Q: How can a small binder cover exposed nonpolar side chains while also accommodating the charged groups around them? That is the problem posed by a site on the putative Se/S carrier protein-like domain-containing protein from Lachnospiraceae.

The target: MTKYYILFDNHEQAIKLRRDLQNAGIGSVIAPTPREASLCCGVCLRIDEQEYPALERYLKNNASTYRELKKINESFNAKRDSYL

The starting minibinder, 78 residues long: SNMTYREAREGLELRMRMVRSVRAMQERGEDSKRYRIKLEIVRILSDQMKDFRRRNPDAPRELREFVEYVLSEAAKVL

The predicted pose of the binder on its target:
């Protein structure tokens, strides 16, 4: 199971990009930042694998502010997190 | 499995910490851009947890109960 995480420097970046993605019809979920990214702010956006082609096109064509886009290939934990 | 439940519980505890952070800001009378942004995050988290509840009626009982607790606490600051 592959999930994509967008990491931010602050909460304002997270809220703005989430809103912009929603306006573009791209599903995303506010979630706690993974422990491995301790230098980032405490919230991130999680995007399901099926949304990634649209997300990639959006980020290529728009100037968006974020710190990092991270691909995480998780089996069981990604499914459990997606419920929340 | 126990690992799955423990990890889901940790995610809810992290969400609860955000709710408590907002509550503390309210209790000291803070009205800042940072506060309003955190409050909006709590609102988003609350909406997402309501969707989880609707989509997962057969989630483990302890998880369902913790979701209700977090939703109740979030409602107090929203």
């Amino acid at each position: 199971m592959t999930k994509y995480y967008i990491l931010f420097d602050n909460h304002e970046q997270a809220i703005k990009l989430r809103r912009d993605l929603q306006n573009a019809g791209i599903g995303s979920v506010i979630a706690p930042t993974p422990r491995e990214a301790s230098l980032c702010c405490g919230v991130c956006l999680r995007i399901d694998e099926q949304e990634y082609p649209a997300l990639e096109r959006y980020l290529k064509n728009n100037a968006s502010t974020y710190r990092e886009l991270k691909k995480i290939n998780e089996s069981f934990n990604a499914k459990r997190d997606s419920y929340l | 499995s126990n690992m799955t439940y423990r990890e889901a519980r940790e995610g809810l505890e992290l969400r609860m910490r955000m709710v408590r952070s907002v509550r503390a800001m309210q209790e000291r009378g803070e009205d800042s851009k940072r506060y309003r942004i955190k409050l909006e995050i709590v609102r988003i988290l609350s909406d997402q947890m309501k969707d989880f509840r609707r989509r997962n009626p057969d989630a483990p009982r302890e998880l369902r109960e913790f979701v209700e607790y977090v939703l109740s606490e979030a409602a107090k600051v929203l």

A: Every structure and binding outcome here is a computational prediction, not a measurement. Initially, the binder's second helix lays Ile37, Ile41, Ile44 and Leu45 across a surface that includes target His11, Ile15 and Ile30. Binder Gln48 hydrogen-bonds to that Ile30's backbone, and the first helix covers target Pro32.

Q: The best design so far is our reference. I'm tempted to drop the K33R, K38L variant. Would I miss a better binder?

A: No, predicted binding declines. Binder Arg33 keeps the lysine's salt bridge to target Glu12, and Leu38 rests against target His11 as Lys38 does. Such similar contacts don't explain the decline.

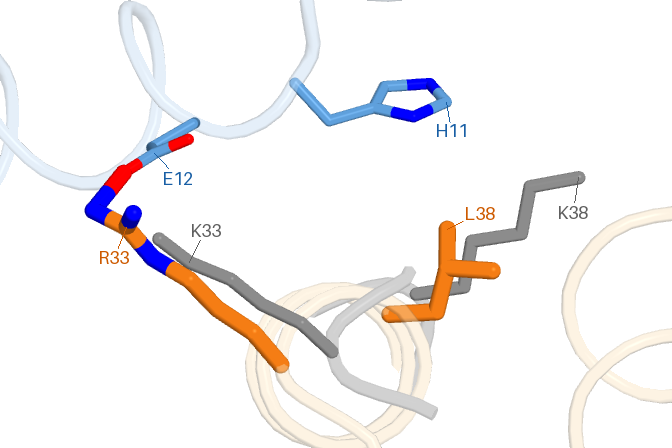
K33R and K38L beside target His11 and Glu12, with old side chains gray, new ones orange and target residues blue. The close-ups each come from a single predicted structure, whose polar contacts are dashed; the text follows the consensus of the predictions, so the two can differ.

Q: Does the E7N, L14F, K33Q, I41E variant bind less well than the reference?

A: Yes, far less well in the predictions, with no reliable placement on the target. Binder Ile41 normally sits among target His11, Ile15 and Val43. Burying a carboxylate there is plausibly costly, though removing binder Lys33's charge or the other mutations may also matter.

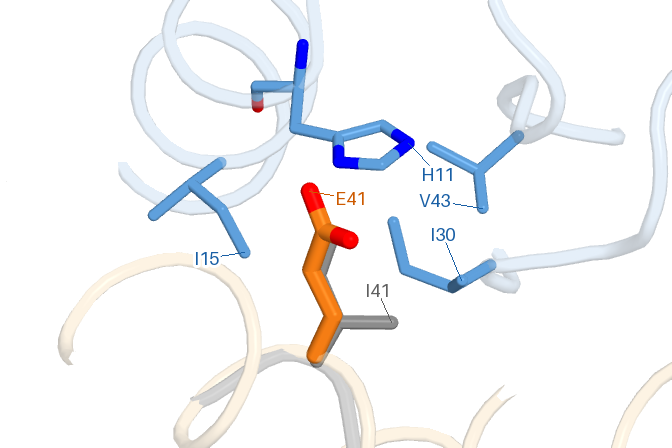
I41E overlaid on the reference pose, with target His11, Ile15, Ile30 and Val43.

Q: Is the M18F, K38L, I41F variant better, worse or the same?

A: Worse, as modelled. Binder Phe18 adds target Val43 to the methionine's His11 contact, and Phe41 extends the isoleucine's reach to target Ile30. However, binder Leu38 only grazes target His11, and the binder shifts. Touching more residues need not mean fitting better.

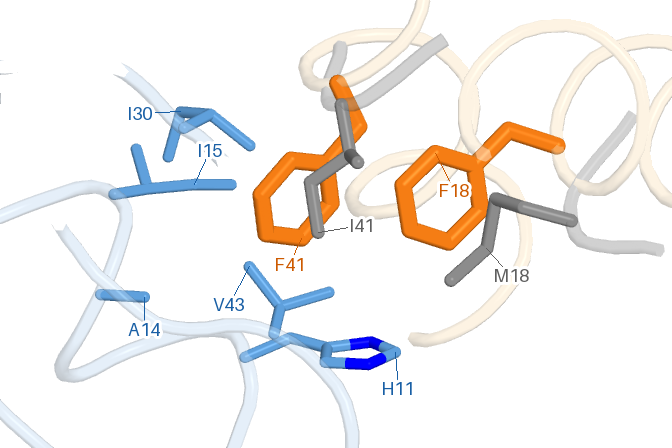
I41F and M18F with target His11, Ala14, Ile15, Ile30 and Val43.

Q: Is P60W with Y69E worth pursuing?

A: Yes, it is predicted to bind better and becomes the reference. Neither binder position, in a loop and the third helix respectively, holds a target contact before or after, so the effect seems indirect. The binder repositions, its Arg6 forms salt bridges with target Glu74 and Asp81 despite nearing Arg80, and its Arg15 leaves target Pro32 and the like-charged Arg46.

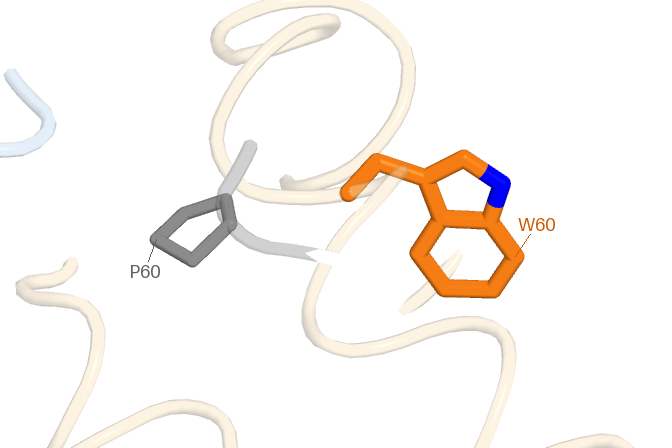
P60W, with the old binder overlaid on the new pose and no target residue close enough to draw.

Q: Would I lose a better binder by dropping the Y5H, E10G, K38V variant?

A: No, computed binding falls sharply, and no dependable complex emerges. In the reference, binder Tyr5 lies against target Tyr83, while Glu10 and Lys38 only brush the target. Glycine and valine both favor helices less than the residues they replace, so the fold itself may suffer.

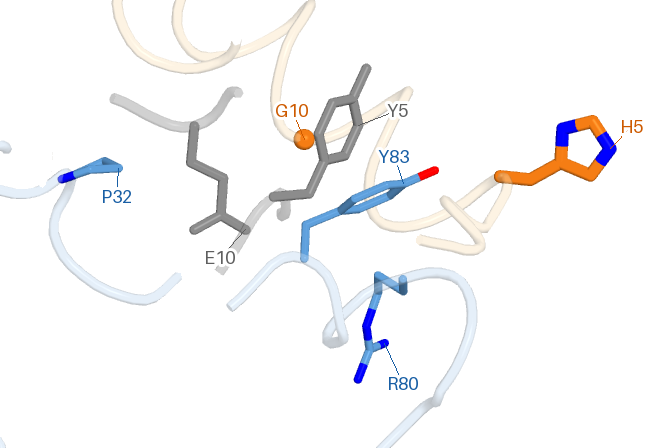
Y5H and E10G overlaid on the reference pose, with target Pro32, Arg80 and Tyr83.

Q: Does combining T4S, L45E, Q48F and E62W weaken binding?

A: Yes, greatly, according to the prediction, which leaves the pose unresolved. L45E puts charge where binder Leu45 meets target Ile30, and Q48F removes the amide that bonds to that residue's backbone. Either could hurt, but neither is tested alone.

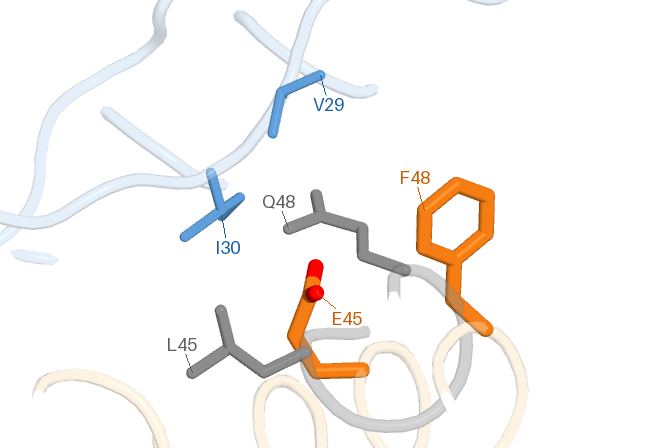
Q48F and L45E overlaid on the reference pose, with target Val29 and Ile30.

Q: How does the T4V, E10M, L14Y, M18N variant compare with the reference?

A: Its predicted binding is far worse. In the first helix, Tyr14 gives up the leucine's contact with target Ala31 and hydrogen-bonds to the target's Gly42 backbone. Binder Met10 reaches target Arg35, while Asn18 loses a light touch on target His11. The binder shifts and its Arg6 salt bridges disappear, which may outweigh the gains.

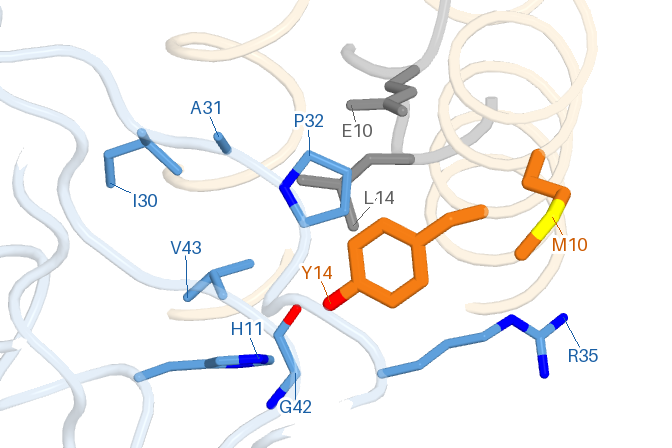
L14Y and E10M with target His11, Ala31, Pro32, Arg35, Gly42 and Val43.

Q: Is there reason to pursue M3W, Y5W, R17M and Q48F together?

A: No, binding is expected to be much worse, and the placement is uncertain. Binder Gln48 again loses its ability to hydrogen-bond to target Ile30. That is a reasonable suspect, although the bulky tryptophans near the binder's N-terminus could also interfere.

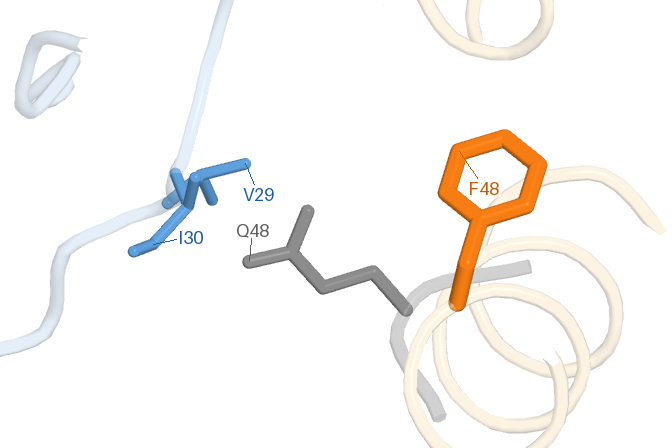
Q48F overlaid on the reference pose, beside target Val29 and Ile30.

Q: Suppose I discard the T4S, L14M, I41F, I44D variant. Am I missing an improvement?

A: No, modelled binding drops steeply. Binder Met14 keeps the leucine's partners, Phe41 spreads onto target Ala14, Ile30 and Val43, and Asp44 turns packing against target Arg18 into a salt bridge. But the binder moves, separating its Leu45 from target Ile30 and breaking salt bridges to target Glu12 and Glu74. The new ion pair apparently cannot compensate.

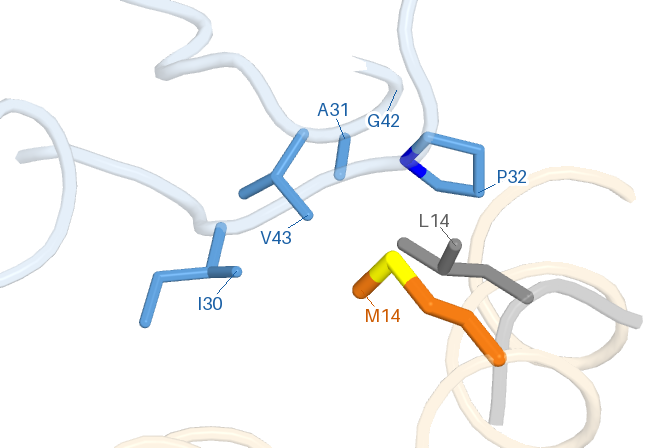
L14M with target Ile30, Ala31, Pro32, Gly42 and Val43.

Q: Does the S1R, E7F, I41R, L45G variant bind less well?

A: Yes, far less well by prediction, without a trustworthy pose. E7F removes a salt bridge to target Lys3, and L45G removes the side chain covering target Ile30. I41R places charge beside target Ile15. Both charges at binder position 41 now accompany large losses, suggesting that it needs to stay nonpolar.

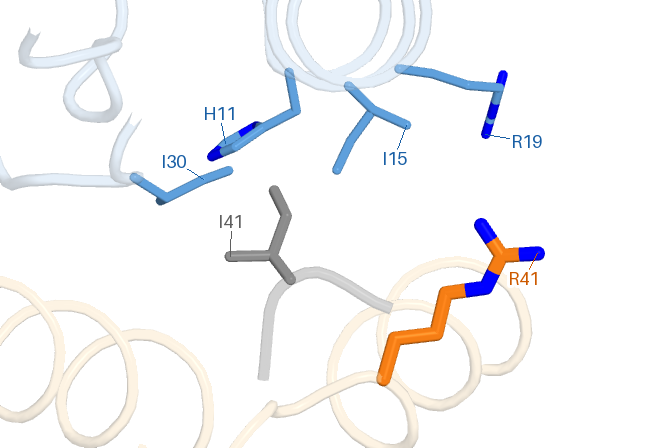
I41R overlaid on the reference pose, with target His11, Ile15, Arg19 and Ile30.

Q: Is the R34E, D58N, F66W variant better, worse or unchanged?

A: Better in the predictions, so these mutations join the reference. They sit in the binder's second helix, a loop and the third helix, and none makes a lasting target contact before or after. The contacts leave this gain unexplained.

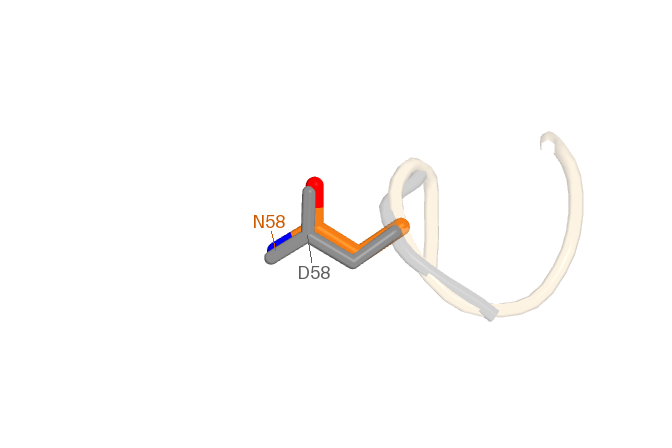
D58N, with no target residue near enough to be drawn.

Q: Should I pursue the Y5L, R6N, L14F, L45G variant?

A: No, its computed binding is worse. Binder Leu5 loses the tyrosine's packing against target Tyr83, and Asn6 forfeits the salt bridges to target Glu74 and Asp81. Binder Phe14 no longer meets target Ala31, nor Gly45 target Ile30. New polar contacts elsewhere seem insufficient to replace these.

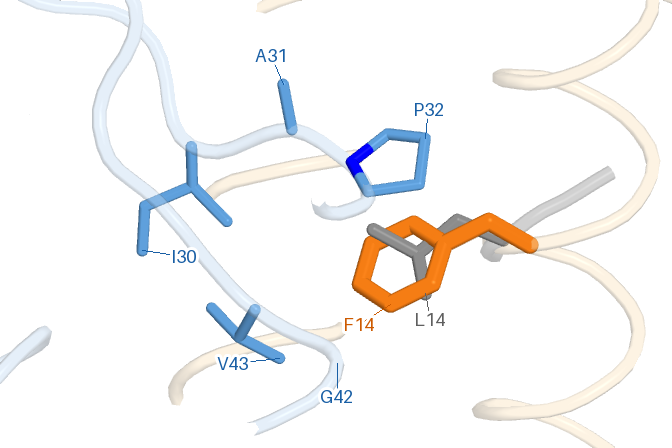
L14F with target Ile30, Ala31, Pro32, Gly42 and Val43.

Q: Would leaving out the E10D, G11K, E62R variant cost me a better binder?

A: No, it is predicted to bind less well. Binder Lys11 gains a hydrogen bond to the target's Ile30 backbone, but the shorter Asp10 only skims target Pro32. Binder Arg62 also loses the glutamate's hydrogen bond and packing with target Tyr83, so the exchange looks unfavorable.

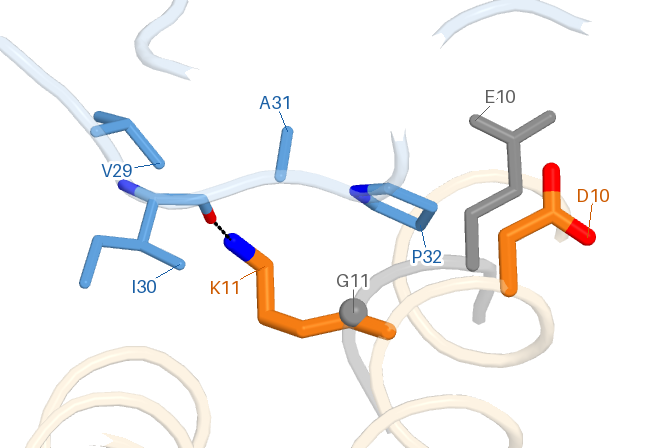
G11K and E10D with target Val29, Ile30, Ala31 and Pro32.

Q: Do Y5R, I41F and I44E together reduce binding?

A: Yes, by a large margin in the model. Binder Arg5 loses target Tyr83, and Glu44 pairs with target Arg18 but leaves Ile30. Binder Phe41 adds contacts with target Ala14 and Val43, while binder Leu14 loses that valine. Every Phe41 variant so far shifts the pose and fares worse, hinting that the ring is too bulky, though it never comes alone.

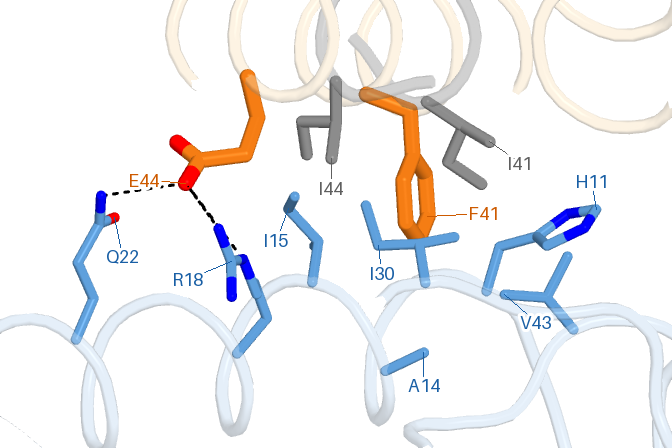
I41F and I44E with target His11, Ala14, Ile15, Arg18, Ile30 and Val43.

Q: Where does the E13R, R15L, M18F, W60P variant stand against the reference?

A: It is predicted to bind better and becomes the new reference. Binder Phe18 settles against target His11 and Val43, where methionine only grazes His11, and binder Ile37 and Ile44 gain contact with target Ile15. Binder positions 13 and 15 stay off the target, and the restored Pro60 brushes target Leu84. Phe18 may help, but it also appears in the weaker variant with K38L and I41F, so any benefit probably depends on its neighbors.

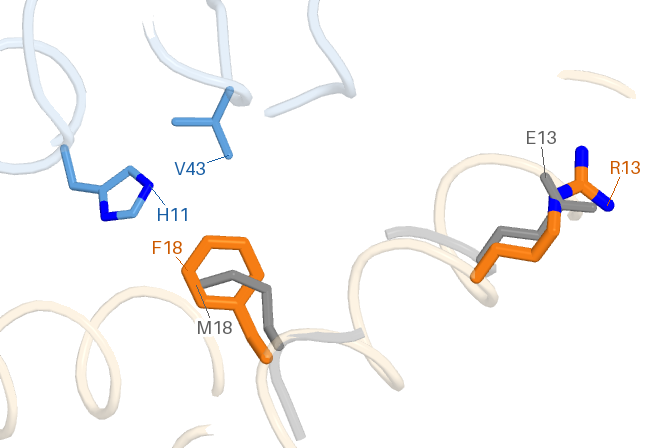
M18F and E13R with target His11 and Val43.

Q: Is the S1Y, F18Q, Q48Y variant worth taking further?

A: No, expected binding is far worse. Binder Tyr1 trades a faint contact with target Asp48 for Val29 and Arg46, and binder Tyr48 preserves the glutamine's contacts, hydrogen bond included. Binder Gln18 hydrogen-bonds to target His11 but gives up the ring's packing, while binder Glu40 and Ile44 leave target Ile15. Lost nonpolar coverage is a plausible cause.

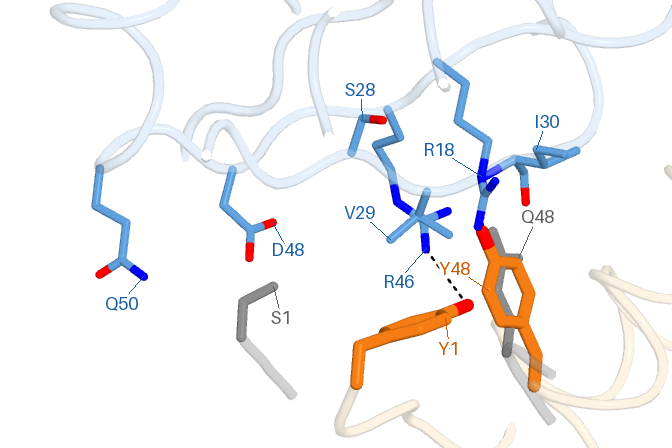
Q48Y and S1Y with target residues including Val29, Ile30, Arg46 and Asp48.

Q: Which design is best overall?

A: The one carrying E13R, R15L, M18F, R34E, D58N, F66W and Y69E, with position 60 back to proline. It has a confidently modelled interface and is predicted to bind far better than the start.

Its sequence: SNMTYREAREGLRLLMRFVRSVRAMQERGEDSKEYRIKLEIVRILSDQMKDFRRRNPNAPRELREWVEEVLSEAAKVL

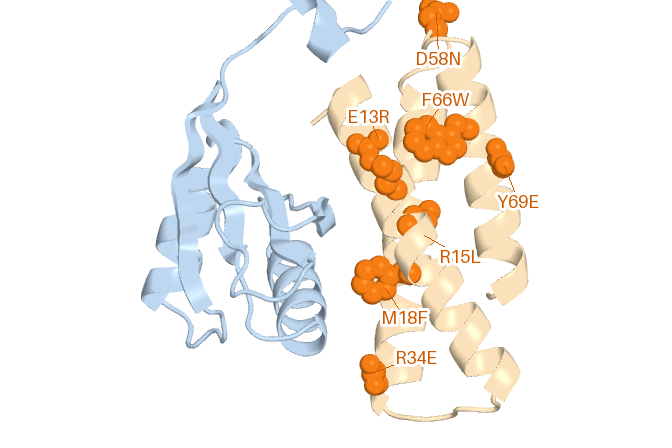
The final complex, with the target pale blue, the binder pale orange and side chains that differ from the start as orange spheres.

Q: What does this target want from a binder?

A: The predictions favor an aliphatic face on the second helix, with binder Ile37, Ile41, Ile44 and Leu45 covering target His11, Ile15 and Ile30, and binder Gln48 bonding to the Ile30 backbone. On the first helix, they favor Leu14 against target Ala31, Pro32 and Val43, and aromatic Phe18 against target His11 and Val43. Complementary charges border this patch: binder Arg6 with target Glu74, binder Glu7 with target Lys3 and Arg46, and binder Lys33 with target Glu12.

They disfavor charge or a bulky ring at binder position 41, acids at 44, glycine or glutamate at 45, polar amides at 18, and aromatics at 48. Because the mutations come in groups, these preferences are inferences. Positions away from the interface also deserve attention, since some predicted gains arise without changing any contacting residue.